User: The target is a Rap1a immunity protein domain-containing protein from Chromatiaceae.

Target sequence: MSVLRLPAMSLTAFFAAAVYALPASALQESNFNYETTEDLYQVCSVDPKEESSLPAVYACRAFIEATVQYHDAISDRKSMKRLICYPKGATIEGARTLFLDWARKNAANAQRMQEMPVVGLVRALAEKHPCK

Starting minibinder: SEEFDELIEDALDTIDRLMKGKISVSTAMEVLKELMDILDNADENGLTPLERVHLALVIMEFNKEIFKAMVREKKRKKKGGRGQ

Predicted starting complex, target first:
């Protein structure tokens, strides 16, 4: 016959560890030198609803416009293969959204994010809108 | 075109005036919005592909200088300087 009184209940209520949100990267002047795909990602990632973000919003759209126009201009050259086949109704804002989605998925890929920004942008657009 | 060349010259002059502090960020933003509208409506404005690339590159430089100016204004506001 064992007589045990073990009422030792220690209620230690620890909250689950807080999920730490990574601090948002602040936009820097060097991002506007467009040296890497990461730079373009930072410029394009701003909240377009913030008035203070309008310079970056416009810069992102202009970068995409220049890339698309250049790609189209060279795609008819003899040895150049067209890489991006845009769907009907494609827009610059649509291209921005595609690039952001691609860059988010590739954010940990240092090799890709350190490439020239036009390379990253073309990768993103060609992945979504390949030519047959 | 001659009209396009004048647009570009005016944009570059506006950038220069912004860098020298001769115009406000707000004034520069109004010019930038005009340039963006022209690019967004490039077909209606009769821009050639080369002109669209040229305008886009100028807009990118313009936005770089506006961002730099906005940073300077933010620093002045933190120190009690004049803000926009």
């Amino acid at each position: 016959m064992s007589v045990l009184r073990l009422p030792a209940m220690s209620l230690t209520a620890f909250f689950a560890a807080a999920v730490y949100a990574l601090p948002a990267s602040a936009l820097q002047e060097s991002n506007f030198n467009y040296e890497t795909t990461e730079d373009l990602y930072q410029v394009c990632s701003v909240d377009p609803k913030e008035e203070s973000s309008l310079p970056a919003v416009y810069a992102c759209r202009a970068f995409i416009e220049a890339t698309v126009q250049y790609h189209d201009a060279i795609s008819d050259r003899k040895s150049m293969k067209r890489l991006i086949c845009y769907p009907k109704g494609a827009t610059i804002e649509g291209a921005r959204t595609l690039f952001l989605d691609w860059a988010r998925k590739n954010a940990a890929n240092a090799q890709r994010m350190q490439e020239m920004p036009v390379v990253g942008l073309v990768r993103a657009l060609a992945e979504k809108h390949p030519c047959k | 075109s001659e009209e396009f060349d004048e647009l570009i010259e005016d944009a570059l002059d506006t950038i220069d005036r912004l860098m020298k502090g001769k115009i406000s960020v707000s004034t520069a933003m109004e010019v930038l919005k005009e340039l963006m509208d022209i690019l967004d409506n490039a077909d209606e404005n009769g821009l050639t592909p080369l002109e669209r690339v040229h305008l886009a590159l100028v807009i990118m430089e313009f936005n770089k200088e506006i961002f730099k100016a906005m940073v300077r204004e933010k620093k002045r506001k933190k120190k009690g300087g004049r803000g926009q």

All structures and binding effects here are computed estimates that only experiments could confirm.

The first step changes the binder's leucine 39 to tyrosine, arginine 52 to glutamine and lysine 64 to tyrosine. On the target, Leu39 touches Ala62 and Glu65, Arg52 touches Gln69, and Lys64 lies against Phe32 and hydrogen-bonds to Asn33. Does predicted binding rise?

Model: No, it falls sharply, and the starting design remains the parent sequence. The binder has no reliable placement, so contacts cannot explain the loss.

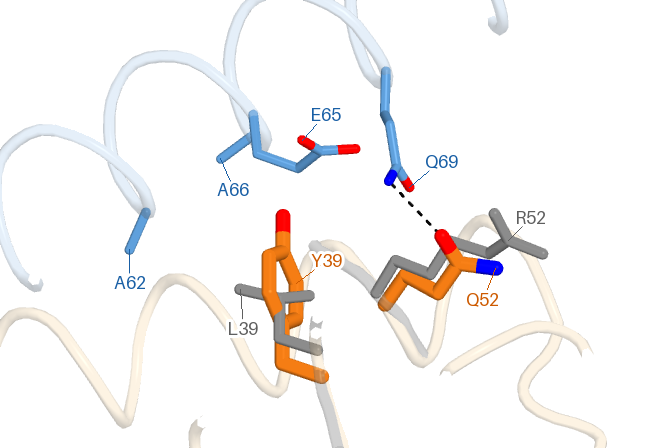
Leucine 39 to tyrosine and arginine 52 to glutamine near Ala62, Glu65 and Gln69, with old side chains gray, new ones orange and target residues blue. Each close-up shows one of several predicted models, with close polar atoms joined by dashes; only those that persist from model to model count as bonds in the text.

User: Take phenylalanine 67 to methionine and methionine 70 to phenylalanine. Phe67 covers target Leu27, Glu29 and Phe32; Met70 meets target Ser52 and Pro55. How does predicted affinity compare with the parent sequence?

Model: It falls far short. The modelled position is again uncertain, but the ring and flexible chain may not be interchangeable.

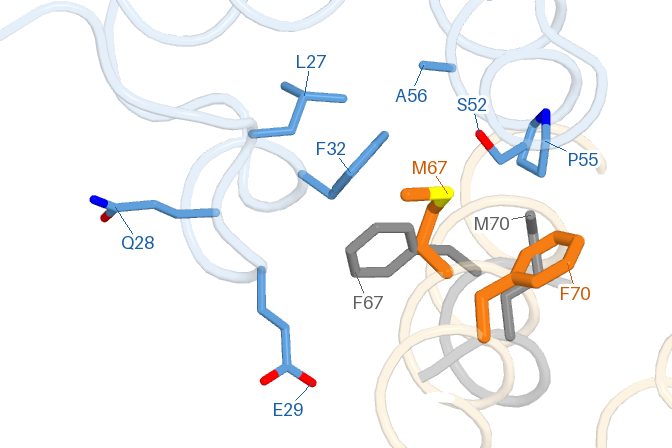
Phenylalanine 67 to methionine and methionine 70 to phenylalanine near target Phe32 and Pro55.

User: Methionine 36 rests on target Tyr58. After methionine 36 to phenylalanine, arginine 52 to phenylalanine and lysine 64 to alanine, how well should the binder bind?

Model: Probably much less well, with no dependable arrangement to inspect. As in the first step, both Arg52 and Lys64 are gone.

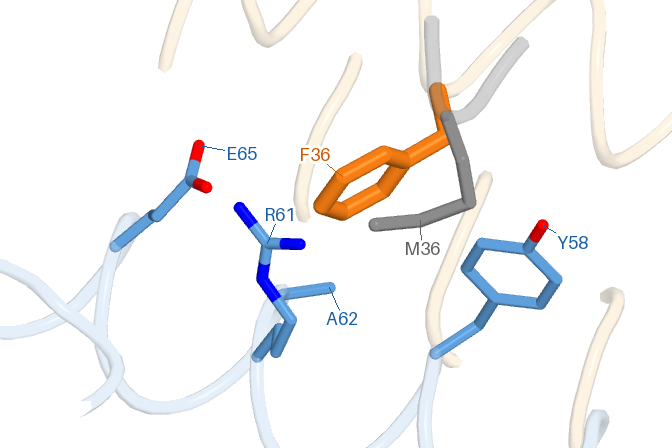
Methionine 36 to phenylalanine near target Tyr58 and Arg61.

User: Assume aspartate 40 to histidine and isoleucine 66 to valine. Asp40 forms a salt bridge with target Arg61, and Ile66 touches target Pro55. Is binding predicted to drop?

Model: No, it is predicted to rise, and this becomes the parent sequence. His40 hydrogen-bonds to target Glu65, while Val66 still reaches Pro55. The salt bridge seems dispensable, though neither change can be credited alone.

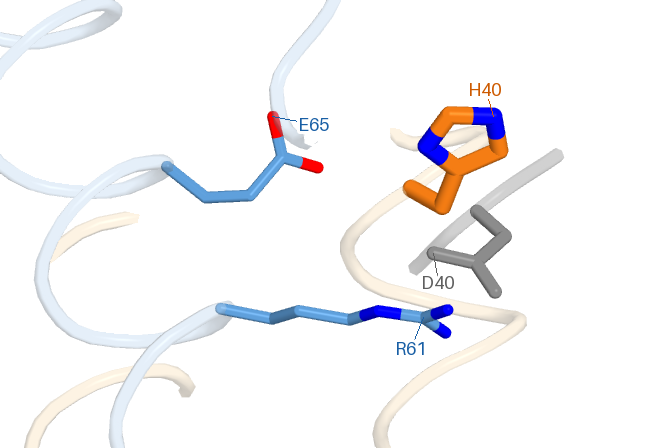
Aspartate 40 to histidine near target Arg61 and Glu65.

User: Consider lysine 64 to leucine and lysine 68 to glutamate. Lys64 contacts target Phe32 and Asn33; Lys68 forms a salt bridge with target Glu29. Does this variant outperform the parent sequence?

Model: No, it is predicted to underperform badly and has no trustworthy placement. Leucine cannot hydrogen-bond to Asn33, and glutamate could repel Glu29.

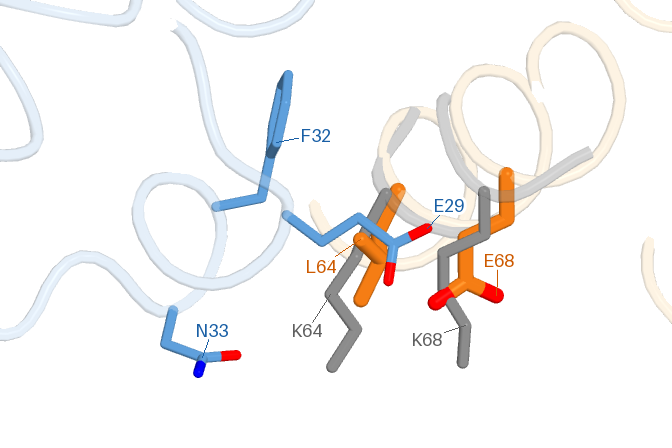
Lysine 64 to leucine and lysine 68 to glutamate near target Glu29, Phe32 and Asn33.

User: Next come alanine 42 to leucine and asparagine 63 to glycine. Ala42, in a loop, grazes target Gln69; Asn63, in the third helix, meets target Pro55, Tyr58 and Ala59. Does predicted binding rise?

Model: Yes, and both changes enter the parent sequence. Leu42 makes no lasting contact, and Gly63 only brushes target Phe32 and Pro55. The binder's Val53 and Met60 gain contacts with target Ala66 and Ala62, respectively, and Arg52 pairs with target Glu65, though Lys68 loses its salt bridge. Removing a polar side chain may let the helix settle better.

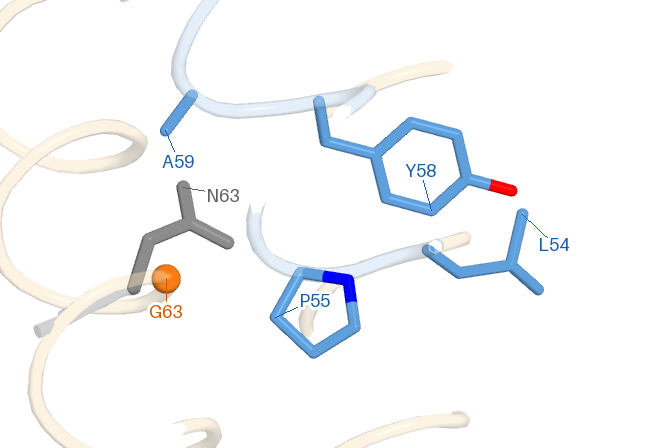
Asparagine 63 to glycine near target Pro55, Tyr58 and Ala59.

User: Met60 nestles against target Tyr34, Ala62 and Phe63, and Lys64 still bonds to target Asn33. How does affinity compare after methionine 60 to lysine and lysine 64 to isoleucine?

Model: The prediction falls far short of the parent sequence. Lys60 keeps Tyr34 and Phe63 but brings charge into a nonpolar patch. Ile64 touches target Phe32 without the hydrogen bond. Either could be costly.

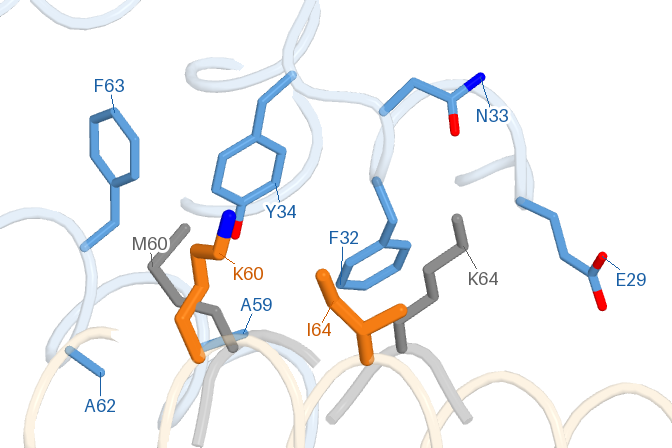
Methionine 60 to lysine and lysine 64 to isoleucine near target Phe32, Asn33, Tyr34 and Phe63.

User: Val53 touches target Ala66 and Gln69; Ala56 sits on target Ala62 and Ala66. After valine 53 to glycine and alanine 56 to leucine, how well should it bind?

Model: Probably less well. Gly53 hardly reaches Gln69, while Leu56 adds target Glu65. The likely costs are lost packing at 53 and crowding at 56.

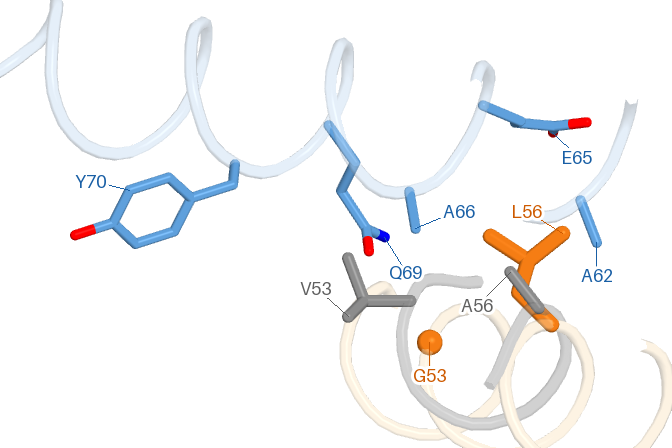
Valine 53 to glycine and alanine 56 to leucine near target Ala62, Ala66 and Gln69.

User: Assume methionine 36 to isoleucine, phenylalanine 67 to tyrosine and methionine 70 to glutamine. On the target, Met36 touches Tyr58 and Arg61, Phe67 touches Leu27, Gln28, Glu29 and Phe32, and Met70 touches Ser52 and Pro55. Is binding predicted to drop?

Model: Yes, it is. Ile36 loses Arg61, while Tyr67 and Gln70 keep their neighbors and Tyr67 hydrogen-bonds to Leu27's backbone. That bond may not repay the shorter reach at 36 and the cost of burying polar groups.

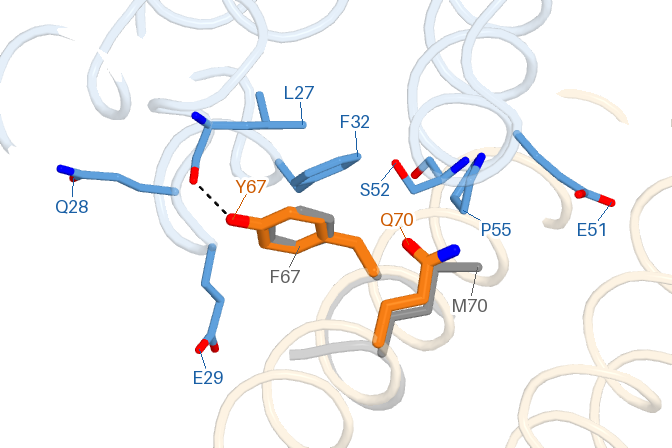
Phenylalanine 67 to tyrosine and methionine 70 to glutamine near target Leu27, Phe32 and Pro55.

User: Ile59 lies on target Tyr58 and Ala62; Val71 has no regular partner. Do isoleucine 59 to arginine and valine 71 to serine outperform the parent sequence?

Model: No, they are predicted to do much worse. Ser71 also lacks a partner. Arg59 keeps only Ala62, and the binder's Met36 and Leu39 lose contacts, suggesting that the long, charged chain disturbs nearby packing.

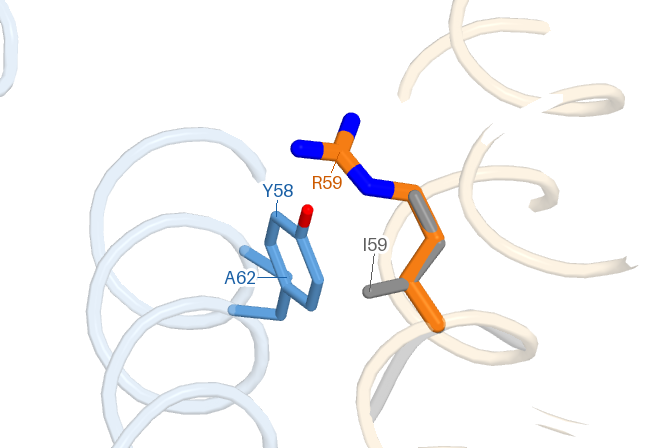
Isoleucine 59 to arginine near target Tyr58 and Ala62.

User: Try valine 53 to aspartate, methionine 60 to leucine and lysine 68 to histidine. On the target, Val53 meets Ala66 and Gln69, Met60 the Tyr34 patch, and Lys68 Glu29. Does predicted binding rise?

Model: No, it falls steeply. Leu60 keeps the patch and adds target Ala59, and His68 hydrogen-bonds to Glu29. Asp53 loses Ala66, as does the binder's Ala56, so charge at that nonpolar spot is a plausible culprit.

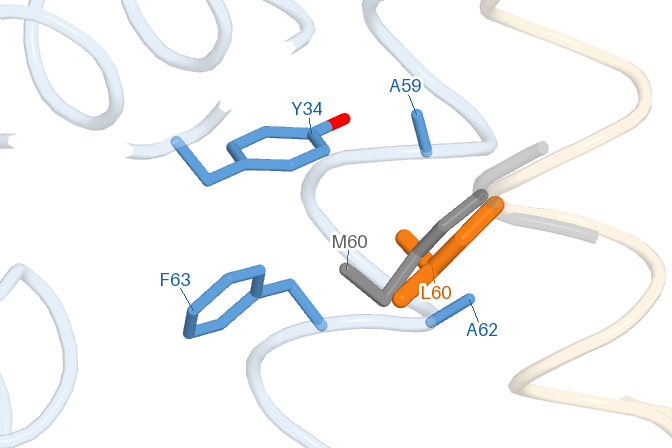
Methionine 60 to leucine near target Tyr34, Ala59, Ala62 and Phe63.

User: Arg52 contacts target Glu65 and Gln69; Phe67 spans target Leu27 to Glu29, plus Phe32. How do arginine 52 to proline and phenylalanine 67 to leucine compare in predicted affinity?

Model: They closely match the parent sequence, which stays. Pro52 skims Gln69, and Leu67 shifts to target Phe32, Pro55 and Ala56. That packing may compensate here, even with Lys64's hydrogen bond lost.

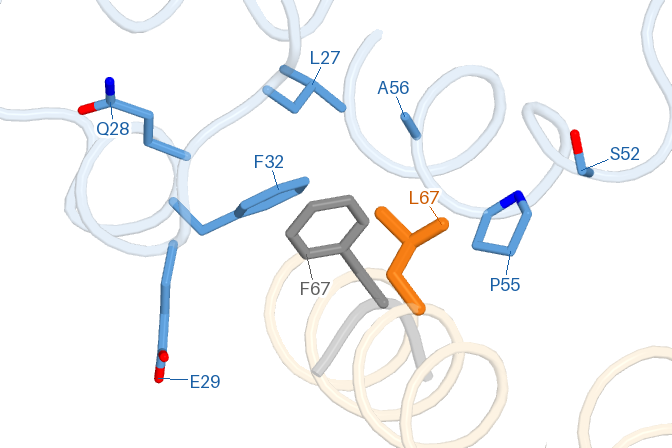
Phenylalanine 67 to leucine near target Leu27, Phe32, Pro55 and Ala56.

User: Leu42 is unengaged, Val53 meets target Ala66 and Gln69, and Val66 meets target Pro55. After leucine 42 to alanine, valine 53 to isoleucine and valine 66 to isoleucine, how well should it bind?

Model: Probably better, making this the parent sequence. Ala42 and Ile66 restore starting residues without new partners. Ile53 additionally reaches target Tyr70, so its extra carbon is the likeliest contributor, although it is not tested alone.

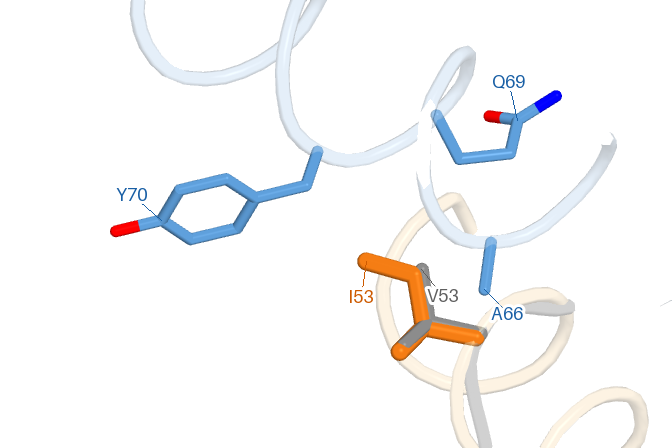
Valine 53 to isoleucine near target Ala66, Gln69 and Tyr70.

User: Assume histidine 40 to aspartate, histidine 54 to asparagine and alanine 56 to serine. Neither histidine now contacts the target steadily; Ala56 rests on target Ala62 and Ala66. Is binding predicted to drop?

Model: No, it is predicted to stay level, so the parent sequence stands. Asp40 regains target Arg61, Asn54 stays unengaged, and Ser56 seems small enough to keep both alanines.

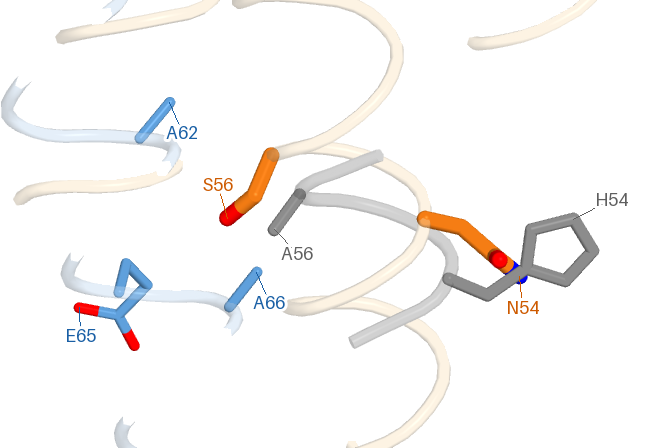
Alanine 56 to serine and histidine 54 to asparagine, with target Ala62, Glu65 and Ala66.

User: Pair alanine 56 to serine, at that same site, with glutamine 84 to asparagine, in the unengaged tail. Does that outperform the parent sequence?

Model: No, predicted binding is on par, and neither is kept. Ser56 preserves its contacts and Asn84 adds none, supporting tolerance for serine.

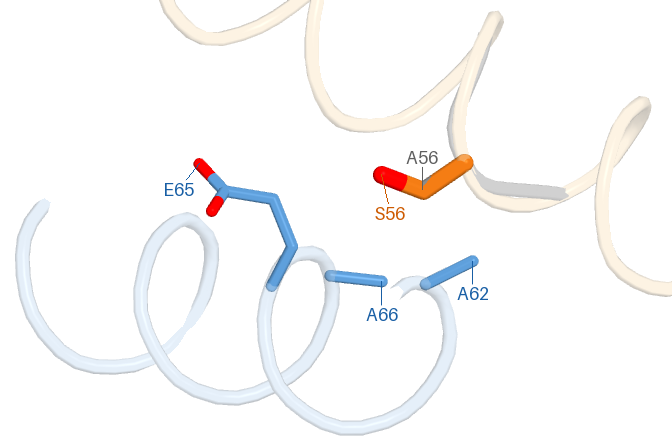
Alanine 56 to serine near target Ala62 and Ala66.

User: Neither His40 nor Arg82 has a steady target partner. Does predicted binding rise after histidine 40 to aspartate and arginine 82 to lysine?

Model: No, it stays flat, leaving the parent sequence unchanged. Lys82 remains free, and Asp40's salt bridge with target Arg61 brings no evident benefit, perhaps because water competes for both charges.

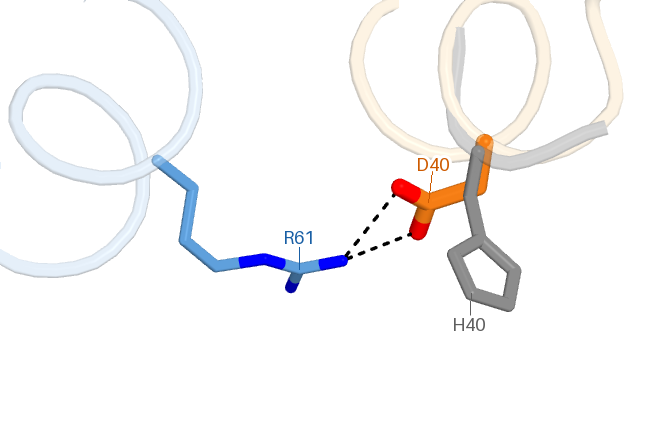
Histidine 40 to aspartate near target Arg61.

User: On the target, Met29 touches Leu54 and Pro55, Lys33 grazes Tyr58, and Ile59 touches Tyr58 and Ala62. How do methionine 29 to valine, lysine 33 to arginine and isoleucine 59 to arginine compare with the parent sequence?

Model: Predicted affinity falls far short. Val29 loses its contacts, and Arg33 makes only glancing ones. Arg59 forms a salt bridge with target Glu65 but again abandons Tyr58. Lost nonpolar packing probably outweighs the new pairing.

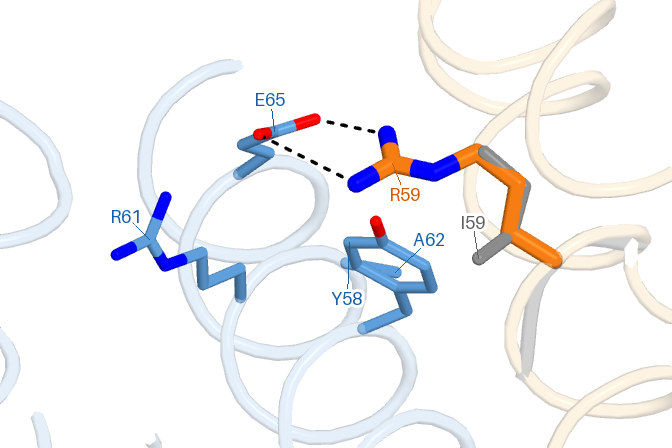
Isoleucine 59 to arginine near target Tyr58, Ala62 and Glu65.

User: Ile53 reaches target Ala66, Gln69 and Tyr70; Phe67 covers the target's Leu27 to Phe32 region. After isoleucine 53 to alanine and phenylalanine 67 to leucine, how well should it bind?

Model: Probably far less well. Ala53 loses contact, Leu67 again moves toward target Pro55, and the binder shifts. Since Leu67 is tolerated alongside Pro52, shrinking 53 is the stronger suspect.

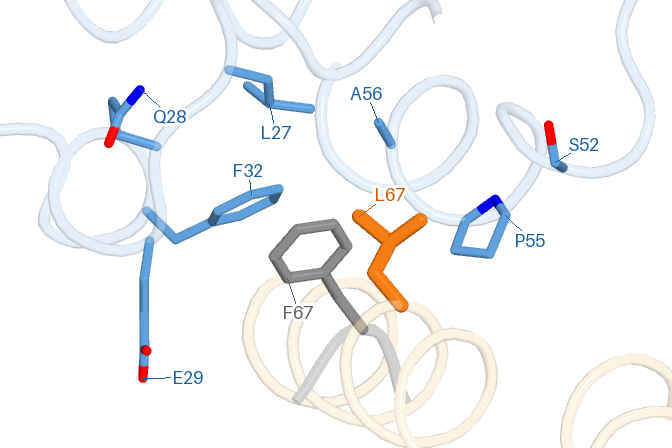
Phenylalanine 67 to leucine near target Phe32, Pro55 and Ala56.

User: Assume methionine 60 to threonine and phenylalanine 67 to valine, replacing the residues on the target's Tyr34 patch and Leu27 to Phe32 region. Is binding predicted to drop?

Model: Yes, by a large margin. Thr60 hydrogen-bonds to Tyr34 and touches target Phe32 and Ala59, but loses Ala62 and Phe63. Val67 reaches only target Pro55. Both are probably too short to fill their sites.

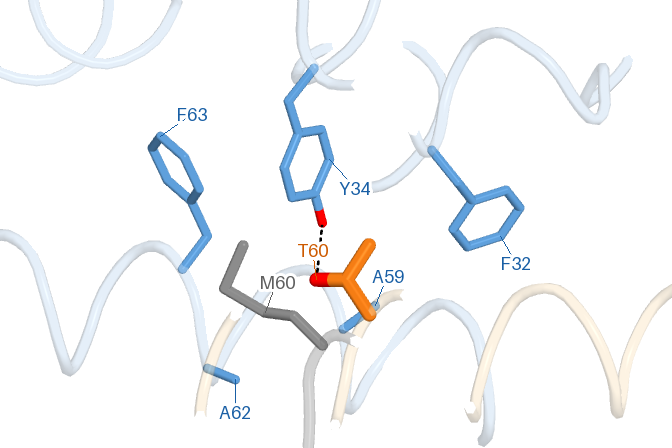
Methionine 60 to threonine near target Phe32, Tyr34 and Phe63.

User: Which design is best overall, and what does this target want?

Model: The best comes from the thirteenth step: SEEFDELIEDALDTIDRLMKGKISVSTAMEVLKELMDILHNADENGLTPLERIHLALVIMEFGKEIFKAMVREKKRKKKGGRGQ

It carries aspartate 40 to histidine, valine 53 to isoleucine and asparagine 63 to glycine. Its modelled interface is confident, and it is predicted to bind far better than the start.

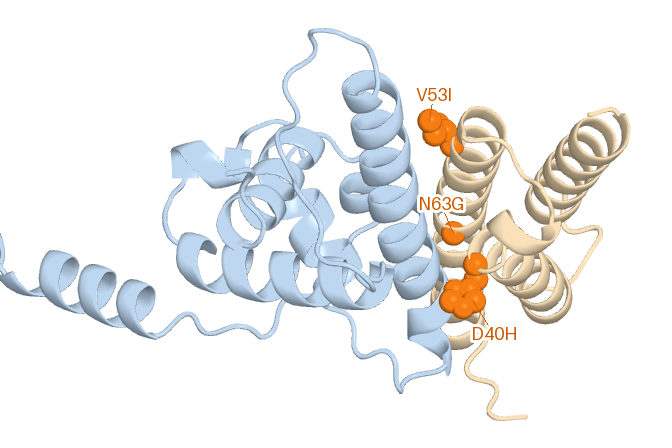
The final complex, with the target pale blue, the binder pale orange and side chains differing from the start as orange spheres.

The predictions favor mostly nonpolar packing from the binder's second and third helices, though grouped changes leave individual credit uncertain. They favor Ile53 against target Ala66, Gln69 and Tyr70, Ile59 and Met36 on target Tyr58, and Met60 against target Tyr34 and Phe63. Met29, Ile66 and Met70 surround target Pro55. Phe67 suits the surface by target Phe32, with leucine tolerated in one combination.

Small residues are favored between these anchors: alanine or serine at 56 and glycine at 63. Lys64, bonded to target Asn33, is worth keeping, since every variant replacing it is predicted to bind much more weakly. Position 40 accepts histidine or aspartate. The predictions argue against charge at 53, 59 or 60, shrinking the anchors, and trading nonpolar packing for an extra hydrogen bond or salt bridge.